A nanobody against a DUF6966 domain-containing protein

A tryptophan on one of the target's helices is the landmark of this site, with a second tryptophan a turn away and charged residues around the pair. The target is a DUF6966 domain-containing protein from Micromonospora, and the binder is a nanobody. Every structure shown here, and every effect described as a change in binding, is computed rather than measured.

Target sequence: MADAADPLFDHRLRELASALEELAHLLLNNGAQDWSTWVERILSDLKRYDAGTLDRLLGAYRGMGSFNDLVVGSWSPGPTPTGVREANDRLAALRERCYTLASYLRGELRRP

Starting nanobody: EVQLVESGGGLVQAGGSLRLSCVASGIIDDLILMAWYRQPPGNERDWVATILGGSTTYADSVKGRFTVSRDNAKNTLYLQMNSLEPEDTATYYCWDNYNDIWGQGTLVTVSS

Predicted starting complex, target first:
């Protein structure tokens, strides 16, 4: 019902799916396999329009020091290699984009 | 449906240790994001620790003192609490991100 009155909802849903896919690949390629697998599960549930998927995704951001603070490849003291810095910059950007999109979509689903 | 039951709370002197358990009535595994939260008397529920597969993270206030772990064969999440302080007094809850369910809580009281 809400998405029939708001074609932007469908577009934002596809944008979230695309962002989650990129996020899962970034995490896997940078050694965060547990989180990559979790993101893939969220993505799979989203594609099936599973109820509660957006709440599960947004719930991970509430764990301050968990998904919200996740960094990759930061194990040694000293200067951070450029590739690791770029990966973490991209991780932060994707995480923020997923949060914004999921928040928007959840808000649209809760409208009367 | 999956239910979570916390246990192991009680009264303990400062500096002491306590191990909390959270038994799930359904299957939990490495793909399920789980966490411990606590609610001090008269306050909001605060995040304590998160576990996903082999990945664990902790609130700054408990780092080095608390350890979260999981026994998938027993469908049980644990929180080992060492060097307890009066500020750790709270009702402790476990949370299952995937099913979005909470346990009933177990009270921990740390006396000085």
């Amino acid at each position: 019902m809400a998405d029939a009155a708001d074609p932007l909802f469908d577009h934002r849903l596809r944008e979230l799916a695309s962002a989650l896919e990129e996020l899962a690949h970034l995490l896997l390629n940078n050694g965060a396999q547990d989180w990559s697998t979790w993101v893939e599960r969220i993505l799979s549930d989203l594609k099936r329009y599973d109820a509660g998927t957006l709440d599960r995704l947004l719930g991970a951001y509430r764990g301050m020091g968990s998904f919200n603070d996740l960094v990759v490849g930061s194990w040694s003291p000293g200067p951070t290699p450029t590739g690791v810095r770029e990966a973490n910059d991209r991780l932060a950007a994707l995480r923020e984009r997923c949060y914004t999109l999921a928040s928007y979509l959840r808000g649209e689903l809760r409208r009367p | 449906e999956v239910q979570l039951v916390e246990s192991g709370g009680g009264l303990v002197q400062a500096g002491g240790s306590l191990r909390l358990s959270c038994v799930a009535s359904g299957i939990i595994d490495d793909l399920i994001l789980m966490a411990w939260y606590r609610q001090p008397p008269g306050n909001e529920r605060d995040w304590v620790a998160t576990i996903l597969g082999g990945s664990t993270t902790y609130a700054d206030s408990v780092k080095g003192r608390f350890t979260v772990s999981r026994d998938n064969a027993k469908n049980t999440l644990y929180l080992q609490m060492n060097s307890l302080e009066p500020e750790d007094t709270a009702t402790y809850y476990c949370w299952d991100n995937y099913n979005d369910i909470w346990g009933q809580g177990t009270l921990v009281t740390v006396s000085s």

Numbering runs sequentially along each chain, not by an antibody scheme. The landmark is target W38 and its neighbor is target W35. At the outset, binder L33 in CDR1 and L52 in CDR2 lie against both, CDR3 meets target R56 and G59, and framework W47 rests on target M64 and G65. All edits are in the binder, and each step is compared with the baseline, the best design up to that point.

Step 1. In terms of predicted binding, L33Q in CDR1 is a step backward from the baseline. The leucine packs on target W35, W38 and A60. Glutamine keeps A60 but leaves the tryptophans, touching target S66 and hydrogen-bonding to the backbone of target R62. The binder shifts, and its L52 and G54 lose hold of target D34. A polar amide is probably a poor partner for this aromatic surface.

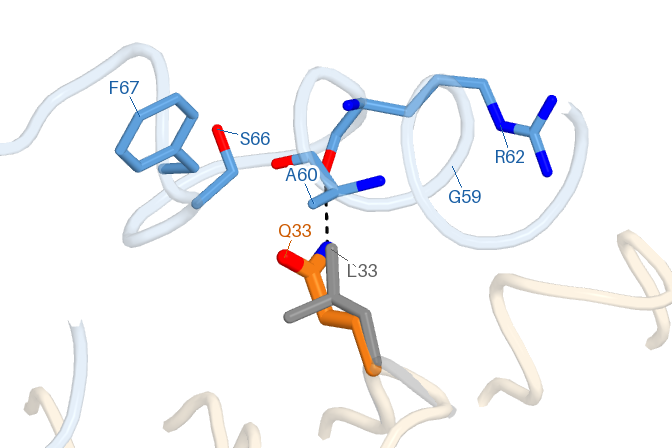
L33Q near target A60, R62 and S66, with the old binder laid onto the new pose, the old side chain gray, the new one orange and target residues blue. Only one of the repeated predictions is pictured each time, with dashes for its possible hydrogen bonds; only those that persist from model to model count as bonds in the text.

Step 2. The L33Y/Y98F mutant is expected to bind far less avidly than the baseline. No reliable pose emerges, so the new contacts are unknown. One edit enlarges the residue on the target's tryptophans, and the other removes the hydroxyl from a CDR3 ring that lies against target R41 and R56. Their effects cannot be separated here.

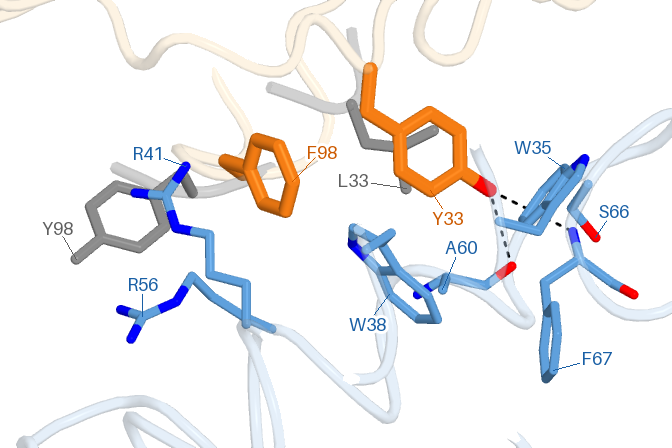
L33Y/Y98F with target W35, W38, R41 and R56.

Step 3. With S55I/T57R in CDR2, computed binding falls far below the baseline. Binder S55 donates a hydrogen bond to target D34, and binder T57 bonds to the backbone of target G65. The variant has no trustworthy placement. Both small hydroxyl side chains give way to larger ones, and either change could be responsible.

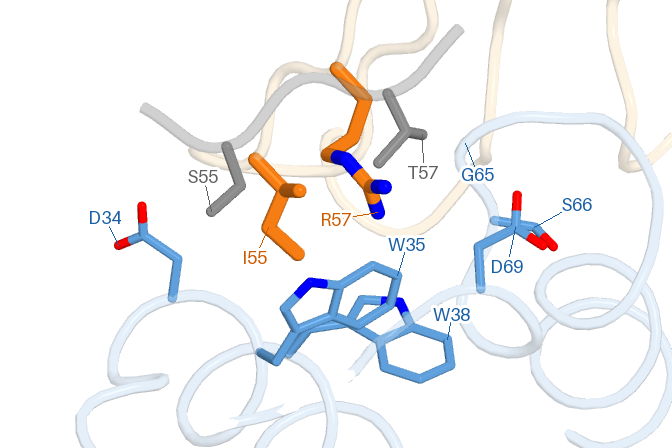
S55I/T57R with target D34, G65 and S66.

Step 4. What W95S does to predicted binding is reduce it. This CDR3 tryptophan lies on target G59, whereas serine makes no lasting contact. The binder moves, gaining bonds to the target backbone at R62 and M64, but its L33 slips off target W38 and its L52 off target D34. The large ring may help set the angle at which the binder sits.

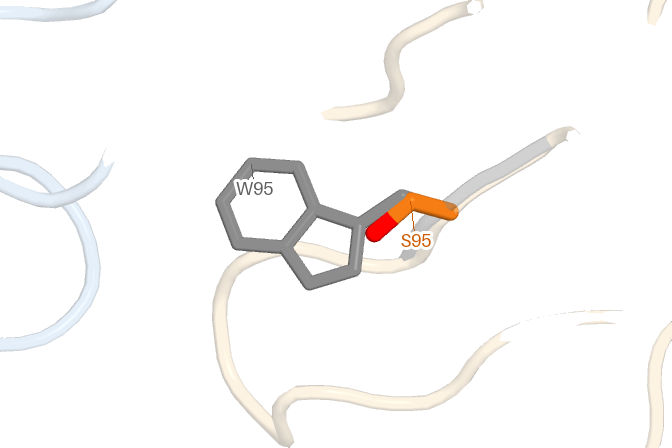
W95S, with the old binder laid onto the new pose and no target residue near enough to draw.

Step 5. L52H/N97E is, by prediction, a large step backward, and leaves the binder without a dependable pose. Binder L52 covers target D34, W35 and W38, while binder N97 in CDR3 hydrogen-bonds to both W38 and the backbone of target R56. Histidine is more polar than leucine, and glutamate cannot donate a hydrogen bond as asparagine does. Either could matter.

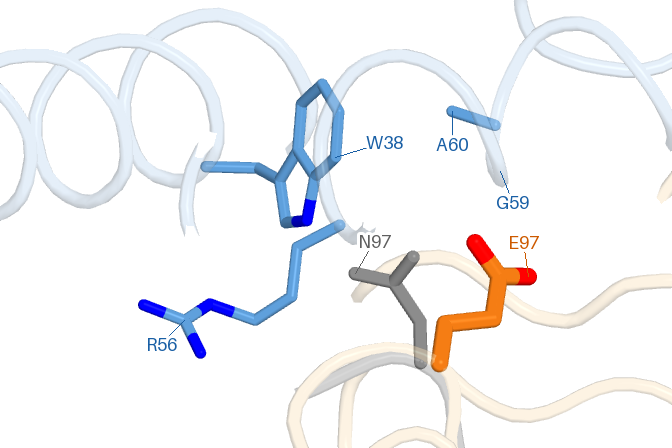
N97E near target W38 and R56, with the variant laid onto the earlier pose.

Step 6. The L52W mutant should, in the model, bind much less avidly than the baseline. The leucine's packing on target D34, W35 and W38 gives way to no credible arrangement. Since tryptophan is also hydrophobic, the likely difficulty is size: the space against this helix seems too tight for an indole.

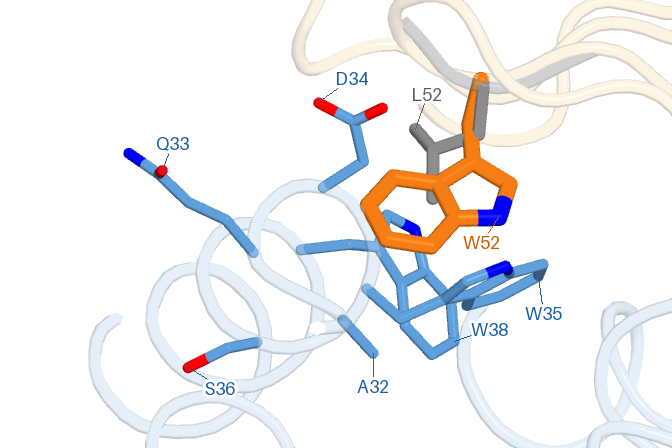
L52W near target D34, W35 and W38, with the variant laid onto the earlier pose.

Step 7. D100Q in CDR3 moves predicted binding up. The aspartate has no stable partner, but glutamine packs on target D55 and hydrogen-bonds to its backbone. A neutral amide plausibly suits this spot because it offers a donor and removes a negative charge near an acidic residue. The gain comes even though binder W95 loses contact with target G59. D100Q enters the baseline.

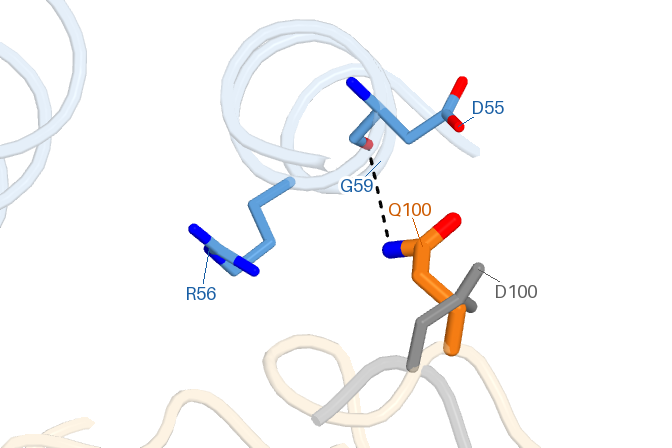
D100Q with target D55, R56 and G59.

Step 8. What L31T in CDR1 does to computed binding is essentially nothing. Packing on target T37 is exchanged for a hydrogen bond to target R41, and binder L33 loses touch with target A60. The trades appear to cancel, and the baseline keeps its leucine.

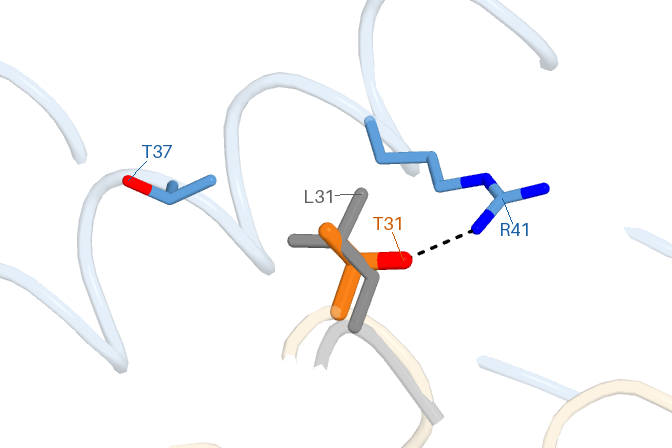
L31T with target T37 and R41.

Step 9. For predicted binding, S55K is a long way back from the baseline. The serine bonds to target D34 through both its backbone and its side chain. Lysine might seem a natural partner for aspartate, yet no convincing pose is found. In keeping with step 3, this position may need a short hydroxyl more than a complementary charge.

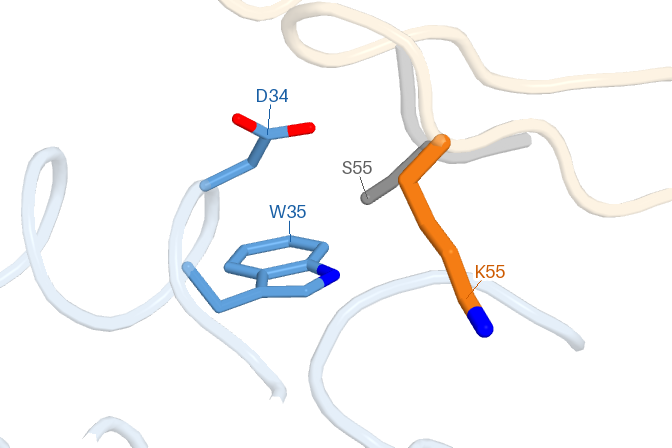
S55K with target D34 and W35.

Step 10. The I32Y/L52I mutant is predicted to bind more avidly than the baseline. Binder I32 in CDR1 has no persistent contact, whereas tyrosine lies along target D34, T37, W38 and R41 and hydrogen-bonds to the side chain and backbone of D34. Binder I52 keeps the leucine's partners. Binder D30 gains a salt bridge to target R41 and W95 returns to target G59, though L31, L33 and Y98 each give up some packing. The tyrosine makes the more visible change, but the gain belongs to the pair, and both are carried forward.

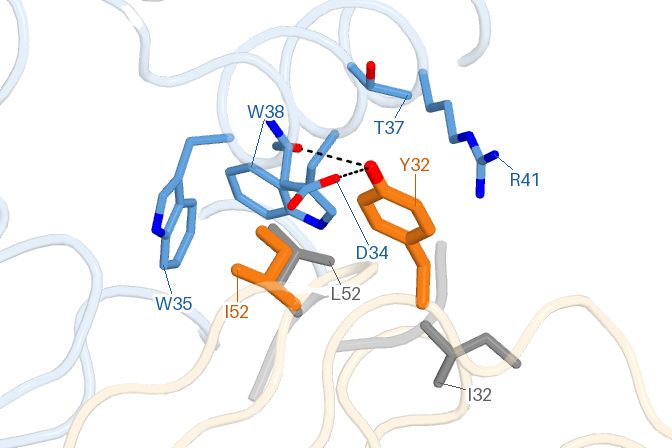
I32Y/L52I with target D34, W35, T37, W38 and R41.

Step 11. Y98D in CDR3 takes modelled binding down. The tyrosine rests on target R56, while aspartate only grazes R56 and W38 and forms no salt bridge. Binder N97 also loses its hydrogen bond to target W38. A broad ring appears to serve better against this arginine than a short acid.

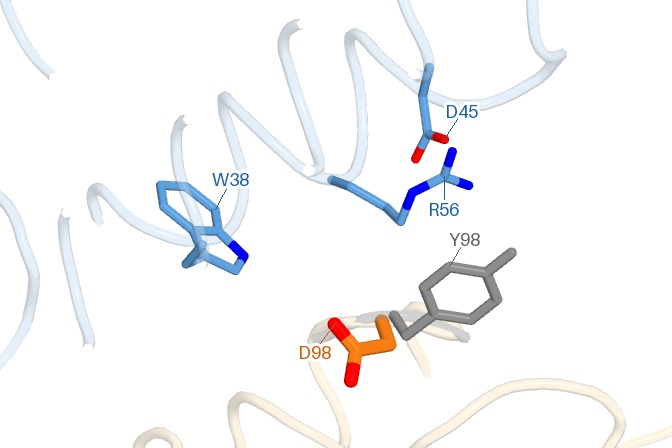
Y98D with target W38, D45 and R56.

Step 12. What D30L/L33G in CDR1 does to expected binding is reduce it sharply. The edits remove the acid paired with target R41 and the side chain covering target W35 and W38. The resulting pose is too uncertain to interpret, and the loss cannot be apportioned.

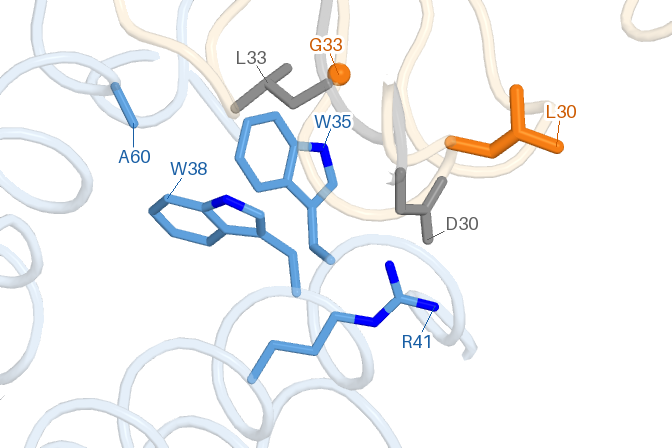
D30L/L33G near target W35, W38 and R41, with the variant laid onto the earlier pose.

Step 13. In the calculation, G53T/G54D in CDR2 is a major setback for binding. Threonine packs on target D34, which glycine only brushes, and position 54 keeps its backbone bond to that residue. Binder Y32, however, loses all contact with D34. The threonine may crowd the tyrosine out, or the new acid may repel the target's aspartate.

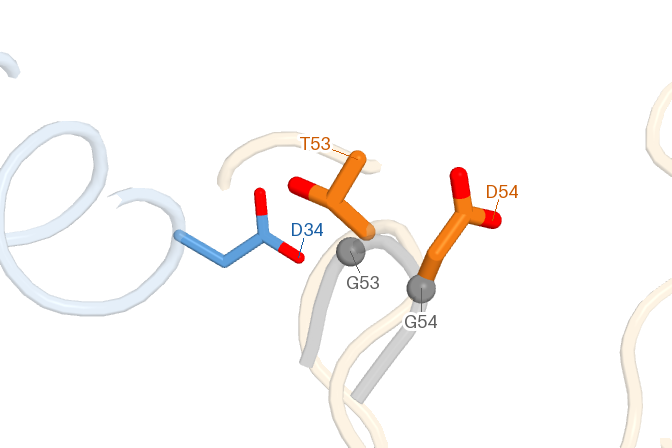
G53T/G54D with target D34.

Step 14. The I52D mutant is expected to bind far more weakly than the baseline, and it finds no settled pose. A carboxylate replaces hydrocarbon against target W35 and W38, right beside the negative charge of target D34. Burying it there is probably costly on both counts.

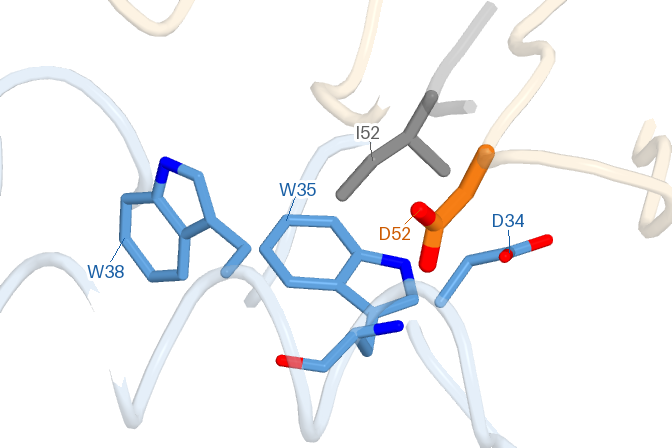
I52D with target D34, W35 and W38.

Step 15. With Y32A, predicted binding drops steeply. Alanine retains none of the tyrosine's contacts with target D34, T37, W38 and R41. Binder D29 replaces D30 as the partner of target R41, and binder N97 loses its bond to target W38. This single edit shows how much the baseline relies on the tyrosine, and suggests that it drives the gain in step 10.

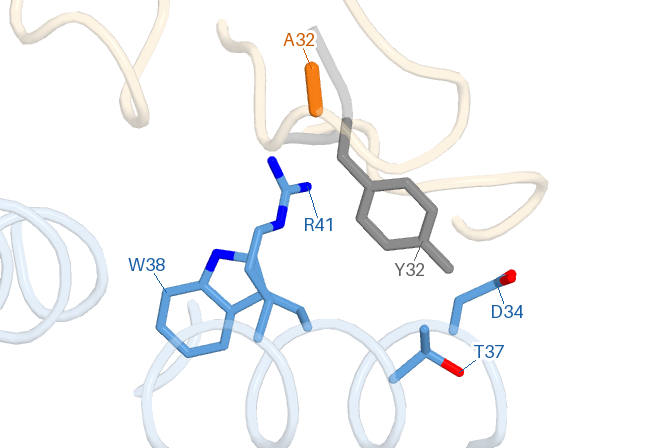
Y32A with target D34, T37, W38 and R41.

Step 16. What T50L/Q100R does to modelled binding is lower it greatly. Binder T50 in CDR2 skims target G65, and binder Q100 packs on target D55. Arginine could in principle pair with D55, but target R56 is adjacent, and leucine adds bulk near the target's loop. With no reliable pose, the cause stays open.

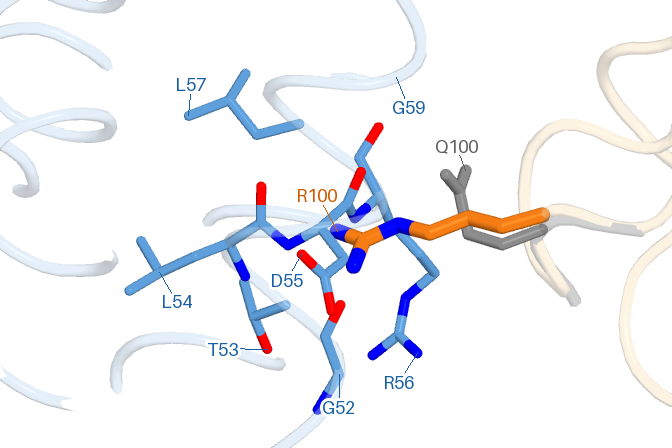
Q100R near target D55, R56 and G59, with the variant laid onto the earlier pose.

Step 17. In terms of predicted binding, L33Y is an improvement over the baseline, and it is kept. Tyrosine holds the leucine's contacts with target W35 and W38 and also reaches target A60, probably because a ring covers more of this nonpolar patch. Binder Y37, in the framework, gains a hydrogen bond to target R62, and binder T50 one to the backbone of target G65. Binder Y32 keeps only its backbone bond at target D34. The contrast with step 2 may reflect either Y98F or the edits adopted since.

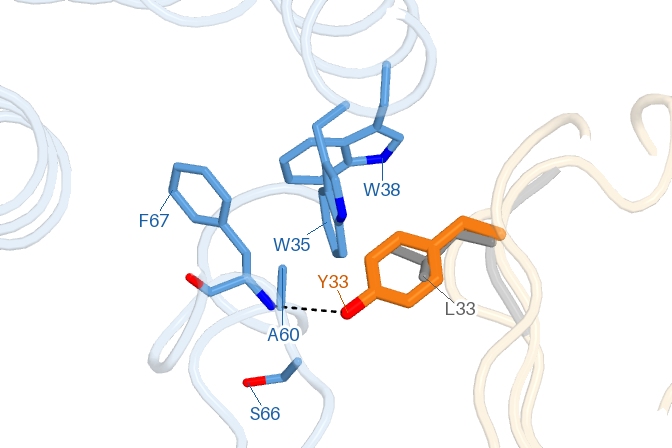
L33Y with target W35, W38 and A60.

Step 18. The Y98R mutant should bind less avidly than the baseline, according to the model. Arginine still packs on target R56 and adds a salt bridge to target D45, but it brings positive charge close to R56. Binder Y37 loses its bond to target R62, although Y32 regains one to target D34. Repulsion may outweigh the new ion pair. Together with step 11, this suggests that neither charge serves as well as tyrosine.

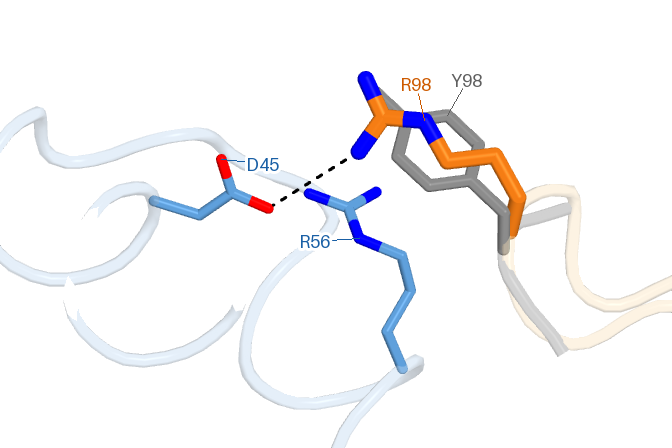
Y98R with target D45 and R56.

Step 19. D30M/I52T sends computed binding far down, with no well-defined pose. Methionine cannot keep the salt bridge to target R41, and threonine offers target W35 and W38 a smaller, more polar surface. Both are plausible causes, and neither is isolated.

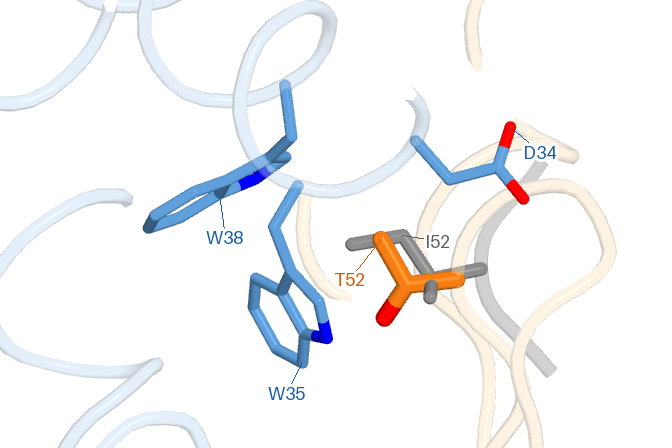
I52T with target D34, W35 and W38.

The best design is that of step 17, I32Y/L33Y/L52I/D100Q. It is predicted to bind far better than the starting nanobody, and its interface is modelled with confidence.

Final sequence: EVQLVESGGGLVQAGGSLRLSCVASGIIDDLYYMAWYRQPPGNERDWVATIIGGSTTYADSVKGRFTVSRDNAKNTLYLQMNSLEPEDTATYYCWDNYNQIWGQGTLVTVSS

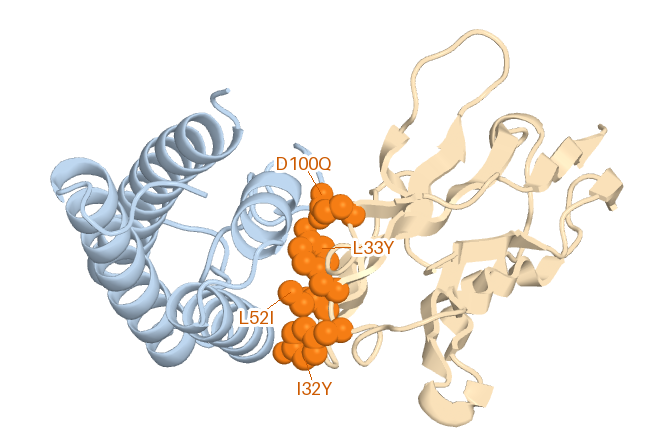
The final complex, with the target pale blue, the binder pale orange and the side chains that differ from the start as orange spheres.

The predictions favor a binder that surrounds target W38 with well-fitted, uncharged side chains. They favor tyrosine at binder position 32, along the helix from target D34 to R41, and, in the final setting, tyrosine at 33, over target W35, W38 and A60. Position 52 does best with a medium aliphatic residue, leucine or isoleucine. Near target D34, the preferred CDR2 stays small, with glycines at 53 and 54 and serine at 55.

In CDR3, the predictions favor a bulky tryptophan at 95, tyrosine at 98 against target R56, and a neutral glutamine at 100 beside target D55. Binder N97 bonds to target W38 and binder D30 pairs with target R41, though neither is tested alone. Binder Y37, W47, T50 and W102 complete the interface along the target's loop from R62 to G65.

The changes to avoid, on these predictions, are shrinking binder 32 or 95, placing glutamine at 33, and putting a large ring or an acid at 52. Charges added to match a neighbor also disappoint: lysine at 55 and either aspartate or arginine at 98 are all computed to bind less well than the neutral residues they replace.